# Designing a minibinder against peptide deformylase

Target, peptide deformylase from the Parcubacteria group (possibly a single domain): MPLITGATTDILLKQTERVKDPLAKEIQTLLPEMIETMHKEKGVGLAAPQINLSLRLAVAEVDGEALYLINPEITSYSQEKILFEEGCLSLPGEFFPIIRSEEVTVRYQNEKGLPKKLRATGLLAIVIQHEVDHLDGILIANRYQKQQKQKHKPLNKKYDRLA

Starting binder: MNFLYEKFKEFGNKPVLIIWVDNVEEALEKLEKYKKYKNIIVFIDDEKELEKAREELPKKLKPRKVKFFGEKYQ

Predicted complex (target, then binder):
């Protein structure tokens, strides 16, 4: 599927609509297409806005394990952070040092429409936060600008969260 | 100026774990928990504990790159 690109492209900057029925034919057809697109573009995550669909749906694959995130919500963020240089398939050739939580808990529906709760760490946590940002209309370019504007406000160990 | 980014650029594009602790004992516990990370920044607000960490911990943590900063990112 074709990728949507550009830091100012409207669909990438909007809140997504919830998926009403994860088991609907159109959703079940879309899931493998998103995985295939992510692989073709050599990504580790892909969100529906990046393929011109304003749906709260993303896919990720870390260490060969596919993850289907339907209507995801991050419910907790660790105090521990990771500084990591992130790229985005919708911002080709651009990379930014982004601060993420080292661990997150995410609630979502899987590819079978079943409610799931996942405690993710490390790279998987980074990818989940990156893809959920897409579903909230937030690009790494926006995250980086916000981080730069906060140069007079140091990280606070108890209340300084990236999300 | 984004203070954290300027202090962290020496690690290049590698993942850098950032943790906050109150003392050296807590620092050691978290560094053991997160031993898969080779590049770490540790914040310790108490100046005496910070000095103790800078003196004692780097030799125990080789070859890991660990930096210690206080309340004012110094």

However plausible they seem, all the structures and binding effects described here are computed predictions, not measurements.

## Step 1: L4M + L17A

Binder L4, in the first helix, rests against target L155, while L17, in the first strand, touches target E102. The variant ranks far lower than the starting design, which remains the working design. No reliable binding pose emerges. Shortening L17 may remove useful packing, but either edit could be responsible.

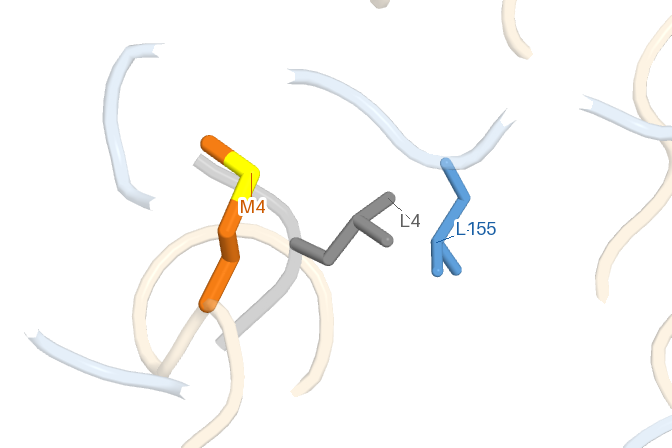
L4M beside target L155, overlaid on the earlier pose, with the old side chain gray, the new one orange and target residues blue. The close-ups each come from a single predicted structure, whose polar contacts are dashed; some don't hold up in repeat predictions, and the text doesn't count them.

## Step 2: L17H + Y73L

Histidine replaces the leucine against target E102. Leucine replaces Y73, a loop residue that touches target P154 and hydrogen-bonds to the backbone of L155. This pair ranks much lower, and the binder's placement becomes uncertain. Leucine cannot supply a side-chain hydrogen bond, and histidine may fit poorly on the strand.

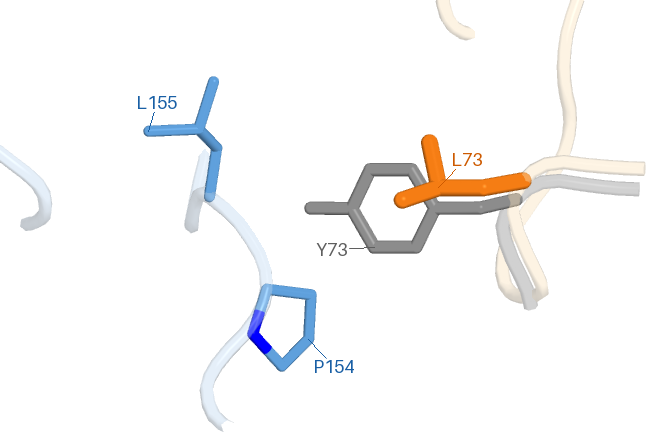
Y73L with target P154 and L155, overlaid on the earlier pose.

## Step 3: Y34T + Y37M

Both tyrosines lie in a binder loop. Y34 leans on target E80, while Y37 covers target I82 and E102 and hydrogen-bonds to the latter. The rank falls steeply, and no dependable pose is found. Losing two broad rings, along with Y37's hydroxyl, probably deprives the loop of its footing.

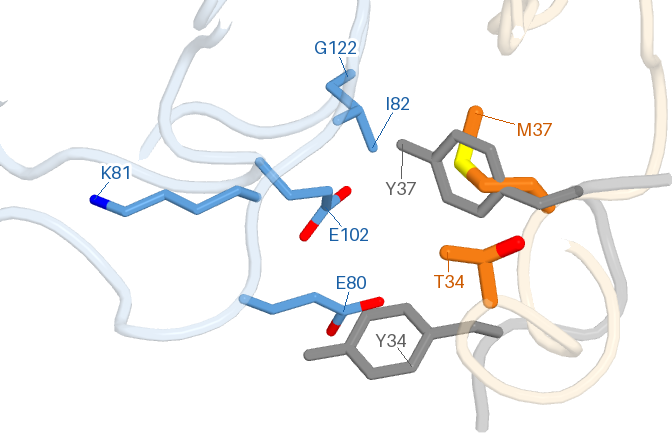
Y34T + Y37M near target E80, I82 and E102.

## Step 4: Y5H + L17A

Y5, in the binder's first helix, lies against target P97, and L17 meets target E102. Changed together, they give a far lower rank and no trustworthy pose. Every L17 replacement so far has fared badly, which suggests that the leucine matters, although a second edit has always accompanied it.

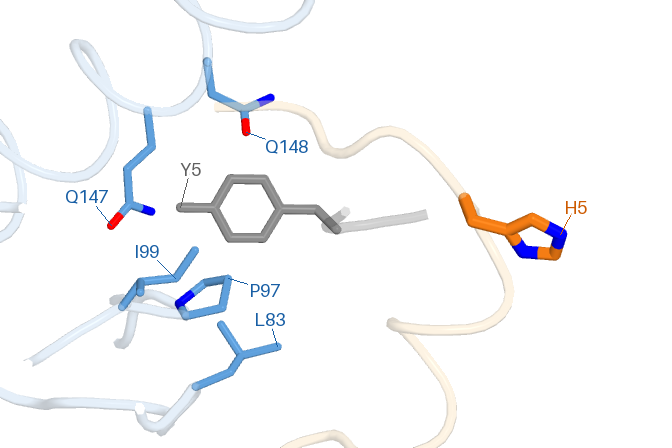
Y5H among target L83, P97, I99 and Q148, overlaid on the earlier pose.

## Step 5: F3R + F8V

In the same binder helix, F3 only grazes target K151, whereas F8 sits against target L83. The variant ranks about level with the working design and is not kept.

R3 finds no lasting partner, but V8 still reaches L83. Binder Y5 and W20 gain contacts with target Y144 and P154, respectively, while N2 loses target K151 and both L4 and Y73 lose interactions with target L155. A smaller hydrophobic residue seems tolerable at position 8, perhaps because these changes balance.

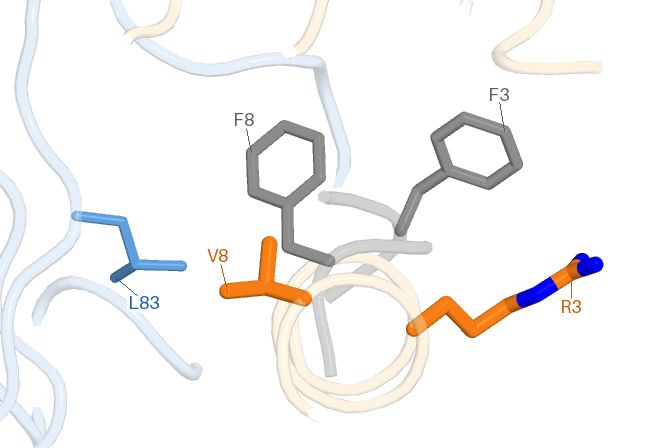
F3R + F8V with target L83.

## Step 6: D45E

Binder D45 is a loop residue with no persistent target contact, and glutamate lengthens it by one methylene. The edit ranks higher and enters the working design. E45 has no steady partner either, although binder F8 now touches target E85. The benefit may be indirect; local contacts do not explain it.

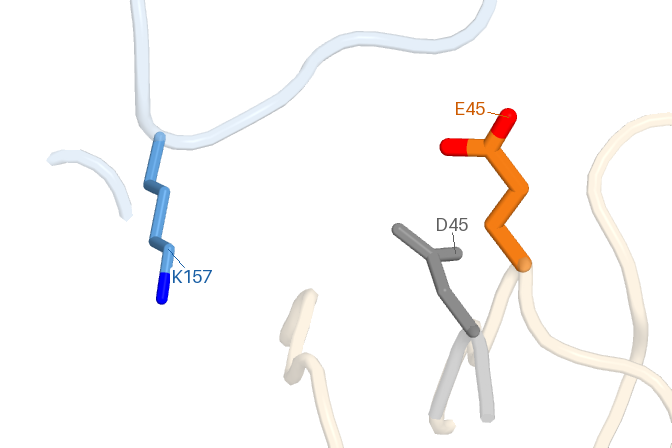
D45E with target K157.

## Step 7: I18D + W20S

On the binder's first strand, I18 lies against target K81 and pairs with it through a backbone hydrogen bond. W20 touches target K81 and L155 and hydrogen-bonds to the L155 backbone. The result ranks far lower and cannot be placed with confidence. Aspartate is a poor strand former and serine offers little of tryptophan's surface, so both could undermine the pairing.

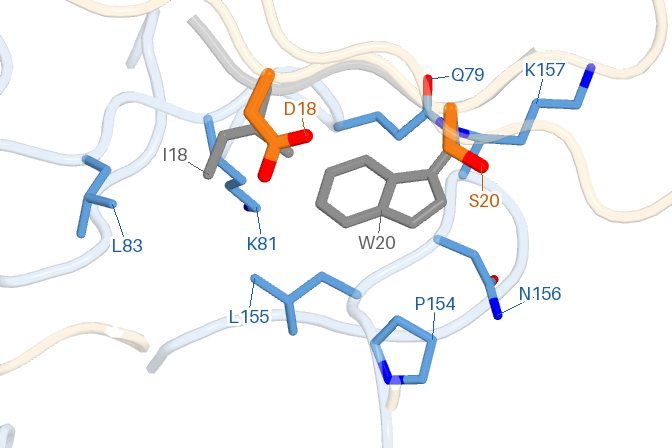
I18D + W20S near target K81, L83 and L155, overlaid on the earlier pose.

## Step 8: Y34R

In the working design, Y34 touches target E80 and E102 and hydrogen-bonds to E80. Arginine here ranks lower. The binder adopts a different pose, in which R34 forms salt bridges with target E102 and D160. Positive charge suits these acidic residues, but the rearrangement apparently costs more than the bridges return.

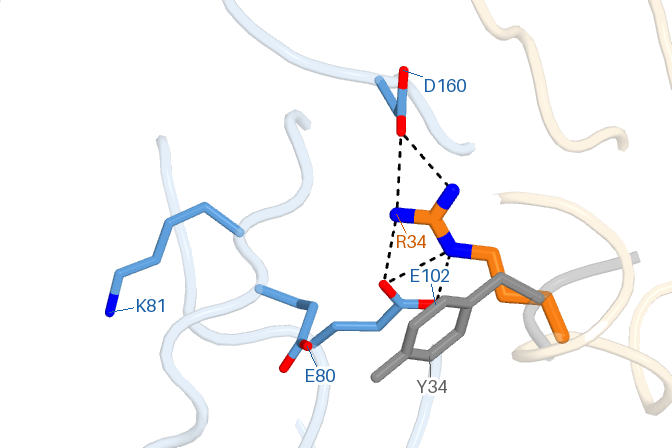
Y34R with target E80, K81, E102 and D160.

## Step 9: V16I + W20T

Binder V16 shares a backbone hydrogen bond with target L83, and W20, farther along the strand, spans target K81 and L155. A much lower rank follows, with a different pose. I16 keeps the backbone bond and adds packing against L83, but T20 merely brushes target Q79. The missing indole ring is the likelier cause.

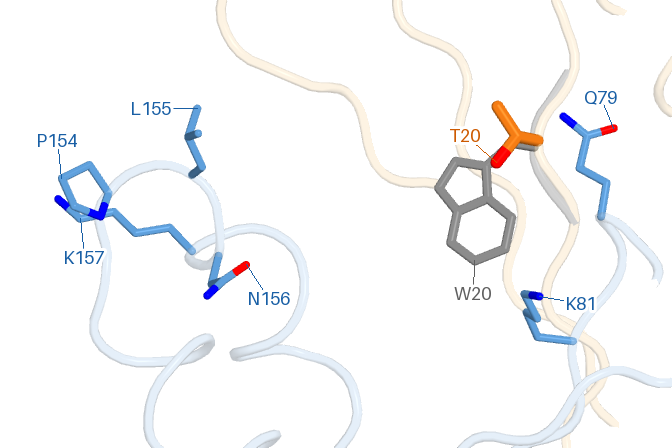
W20T near target Q79, K81 and L155.

## Step 10: F8Y + L17R

Binder F8 nestles among target L83, F84, E85 and P97, and L17 adjoins target E102. The variant ranks far below the working design and has no convincing pose. Although arginine might seem a natural partner for E102, it may be too long for this spot; the added hydroxyl at position 8 could also be hard to bury.

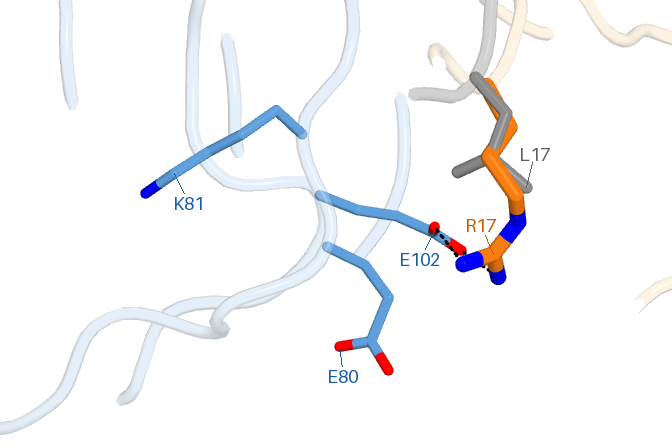
L17R with target E80, K81 and E102.

## Step 11: Y37H

Binder Y37 lays its ring against target I82 and E102 and hydrogen-bonds to E102. This single edit ranks far lower. H37 retains a hydrogen bond to E102, but the packing disappears and the pose shifts. The polar link alone therefore seems insufficient without tyrosine's reach and surface.

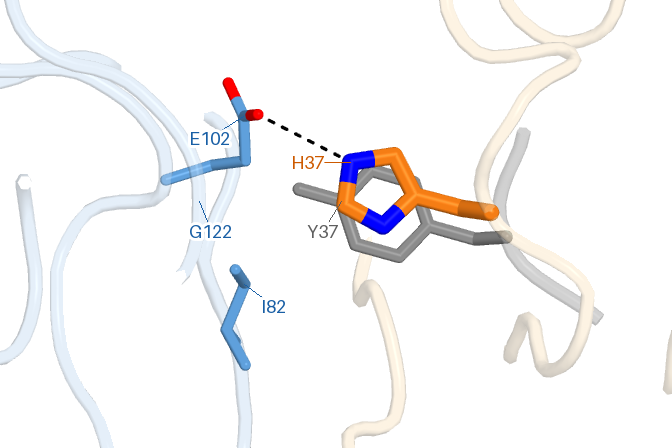
Y37H with target I82, E102 and G122.

## Step 12: V16I

Binder V16, whose backbone pairs with target L83, now gains a carbon with no accompanying edit. The design ranks lower. I16 preserves the hydrogen bond and presses against L83, and binder F43 picks up target L155, so the contacts offer no clear explanation. Because the drop is smaller than in step 9, W20T probably accounts for the extra loss there.

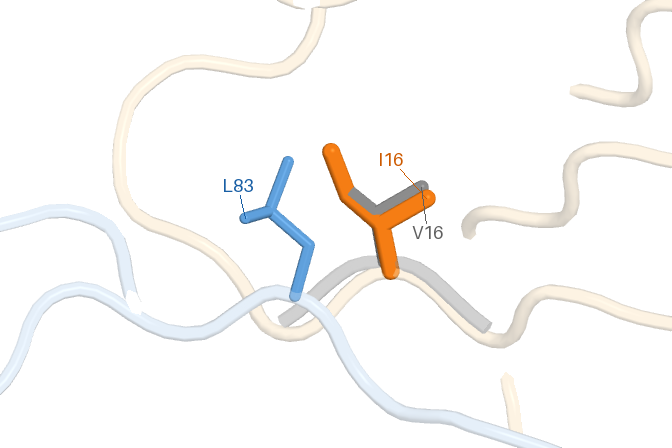
V16I beside target L83.

## Step 13: V16D + Y37M

These edits alter the strand residue paired with target L83 and the loop tyrosine lying on target I82 and E102. The rank drops sharply. In a different pose, D16 and M37 each make only glancing contact with L83. Strand pairing at position 16 and the tyrosine's interactions are both gone, and either loss might suffice.

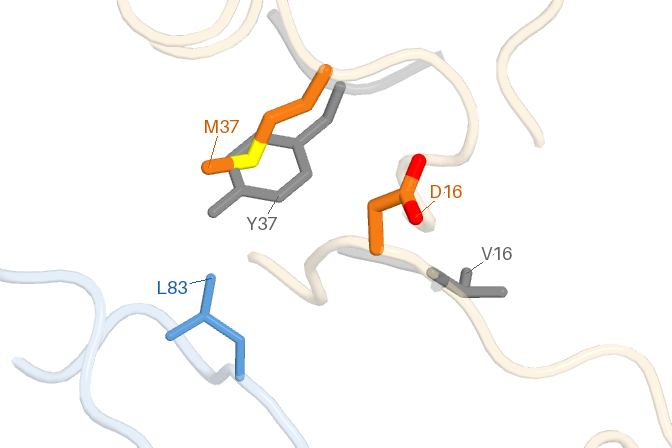
V16D + Y37M near target L83, with the earlier binder overlaid on the new pose.

## Step 14: Y34R + K67E

Arginine again replaces the tyrosine against target E80 and E102, now alongside a charge reversal at K67, a third-strand binder residue with no stable target contact. The pair ranks higher, and both edits are carried forward.

R34 forms salt bridges with both E80 and E102, while E67 stays unengaged. Binder K30 gains packing against target E80, and Y73 hydrogen-bonds to the backbone of target K153. Since Y34R alone ranks lower on the same background, K67E makes the difference in this combination, perhaps by shifting the binder's charge balance in favor of the existing pose.

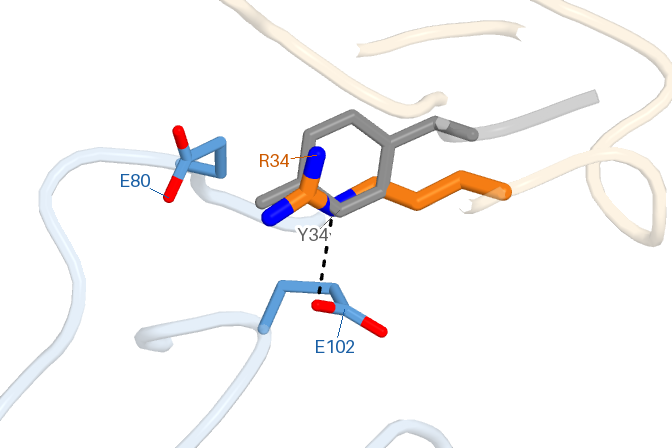
Y34R with target E80 and E102.

## Step 15: W20Y

A smaller aromatic residue replaces binder W20, which touches target K81 and L155 and hydrogen-bonds to the L155 backbone. Tyrosine ranks lower. It settles against target Q79 as the pose shifts; binder M1 and L4 leave L155, and Y73 loses its bond to target K153. Together with the serine and threonine variants, this suggests that the site favors the size and shape of an indole.

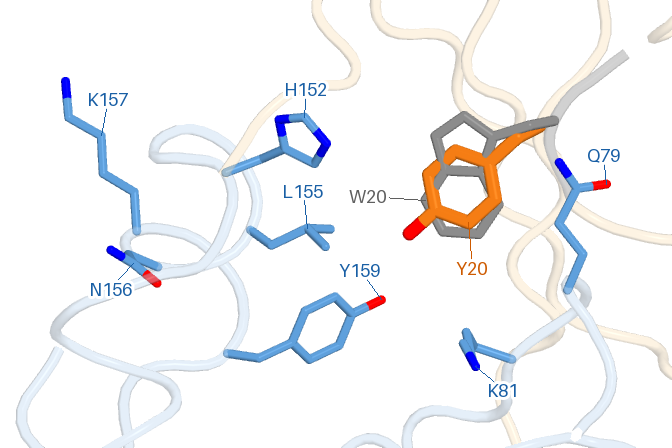
W20Y near target Q79, K81, H152 and L155.

## Step 16: N13G

N13, in the loop before the binder's first strand, has no regular target partner in the working design. With glycine the design ranks higher, and the edit is kept. G13 makes no steady contact either, and binder M1, L4 and W20 all lose their packing against target L155, which thus appears dispensable. Glycine may relax the loop's backbone, but the contacts do not account for the gain.

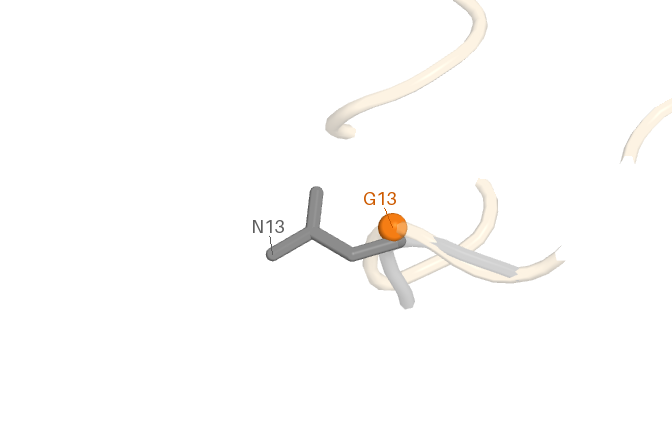
N13G, with no target residue close enough to show.

## Step 17: E56R + Y73D

E56 lies in the binder's third helix and Y73 near its C-terminus; neither holds a target contact at this stage. The combination ranks higher and becomes the working design.

Neither new residue engages the target steadily. However, binder E45 and E71 now form salt bridges with target K153, and W20 packs against that lysine. A more acidic binder tail may help attract this basic stretch of the target, though the two edits' contributions cannot be separated.

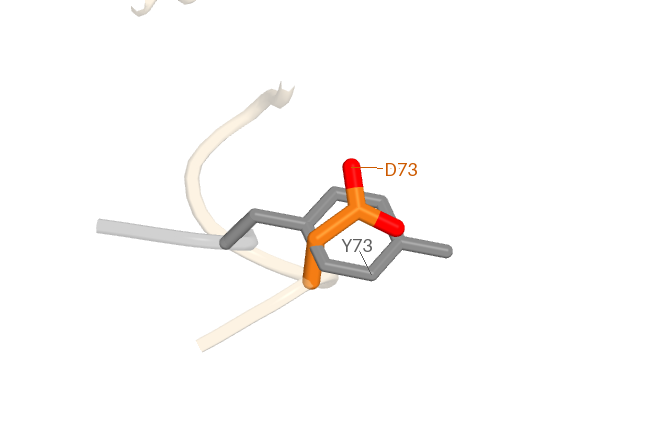
Y73D, with no target residue near enough to be drawn.

## The final design

The best design carries N13G + Y34R + D45E + E56R + K67E + Y73D. It ranks far higher than the start, and its interface is predicted with confidence.

Final binder: MNFLYEKFKEFGGKPVLIIWVDNVEEALEKLEKRKKYKNIIVFIEDEKELEKARERLPKKLKPRKVEFFGEKDQ

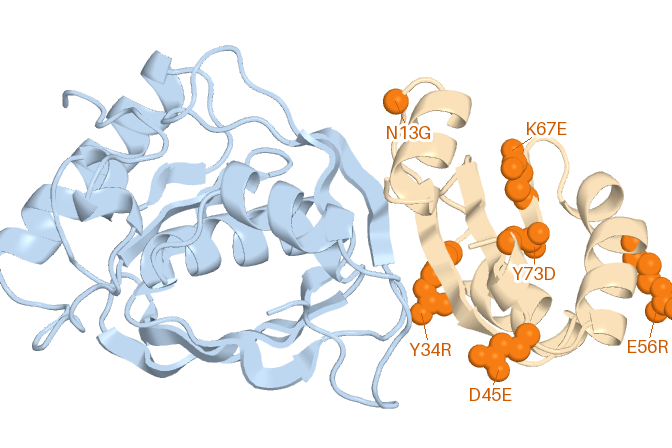
The final complex, with the target pale blue, the binder pale orange and side chains that differ from the start as orange spheres.

## What this target wants from a binder

The predictions favor a binder strand paired with the target's own, through backbone hydrogen bonds from V16 to target L83 and from I18 to target K81. Hydrophobic residues run from binder P15 to W20, with valine preferred over isoleucine at 16. Tryptophan is favored at 20, where it finally spans target K81 and H152 to P154. Alongside, binder Y5 and F8 cover the patch around target L83 and P97, and position 8 appears to tolerate a smaller nonpolar residue.

Around this core, the models favor tyrosine at 37, which combines packing with a hydrogen bond to target E102. Charges are complementary: binder K30 and R34 face the acidic patch of target E80 and E102, while binder E45 and E71 meet target K153. Arginine at 34 is favored only in the company of K67E, and glycine at 13 helps without a steady contact of its own.

The predictions argue against shrinking W20 or Y37. Less directly, since the evidence comes from paired edits, they also discourage replacing L17 or putting aspartate into the pairing strand.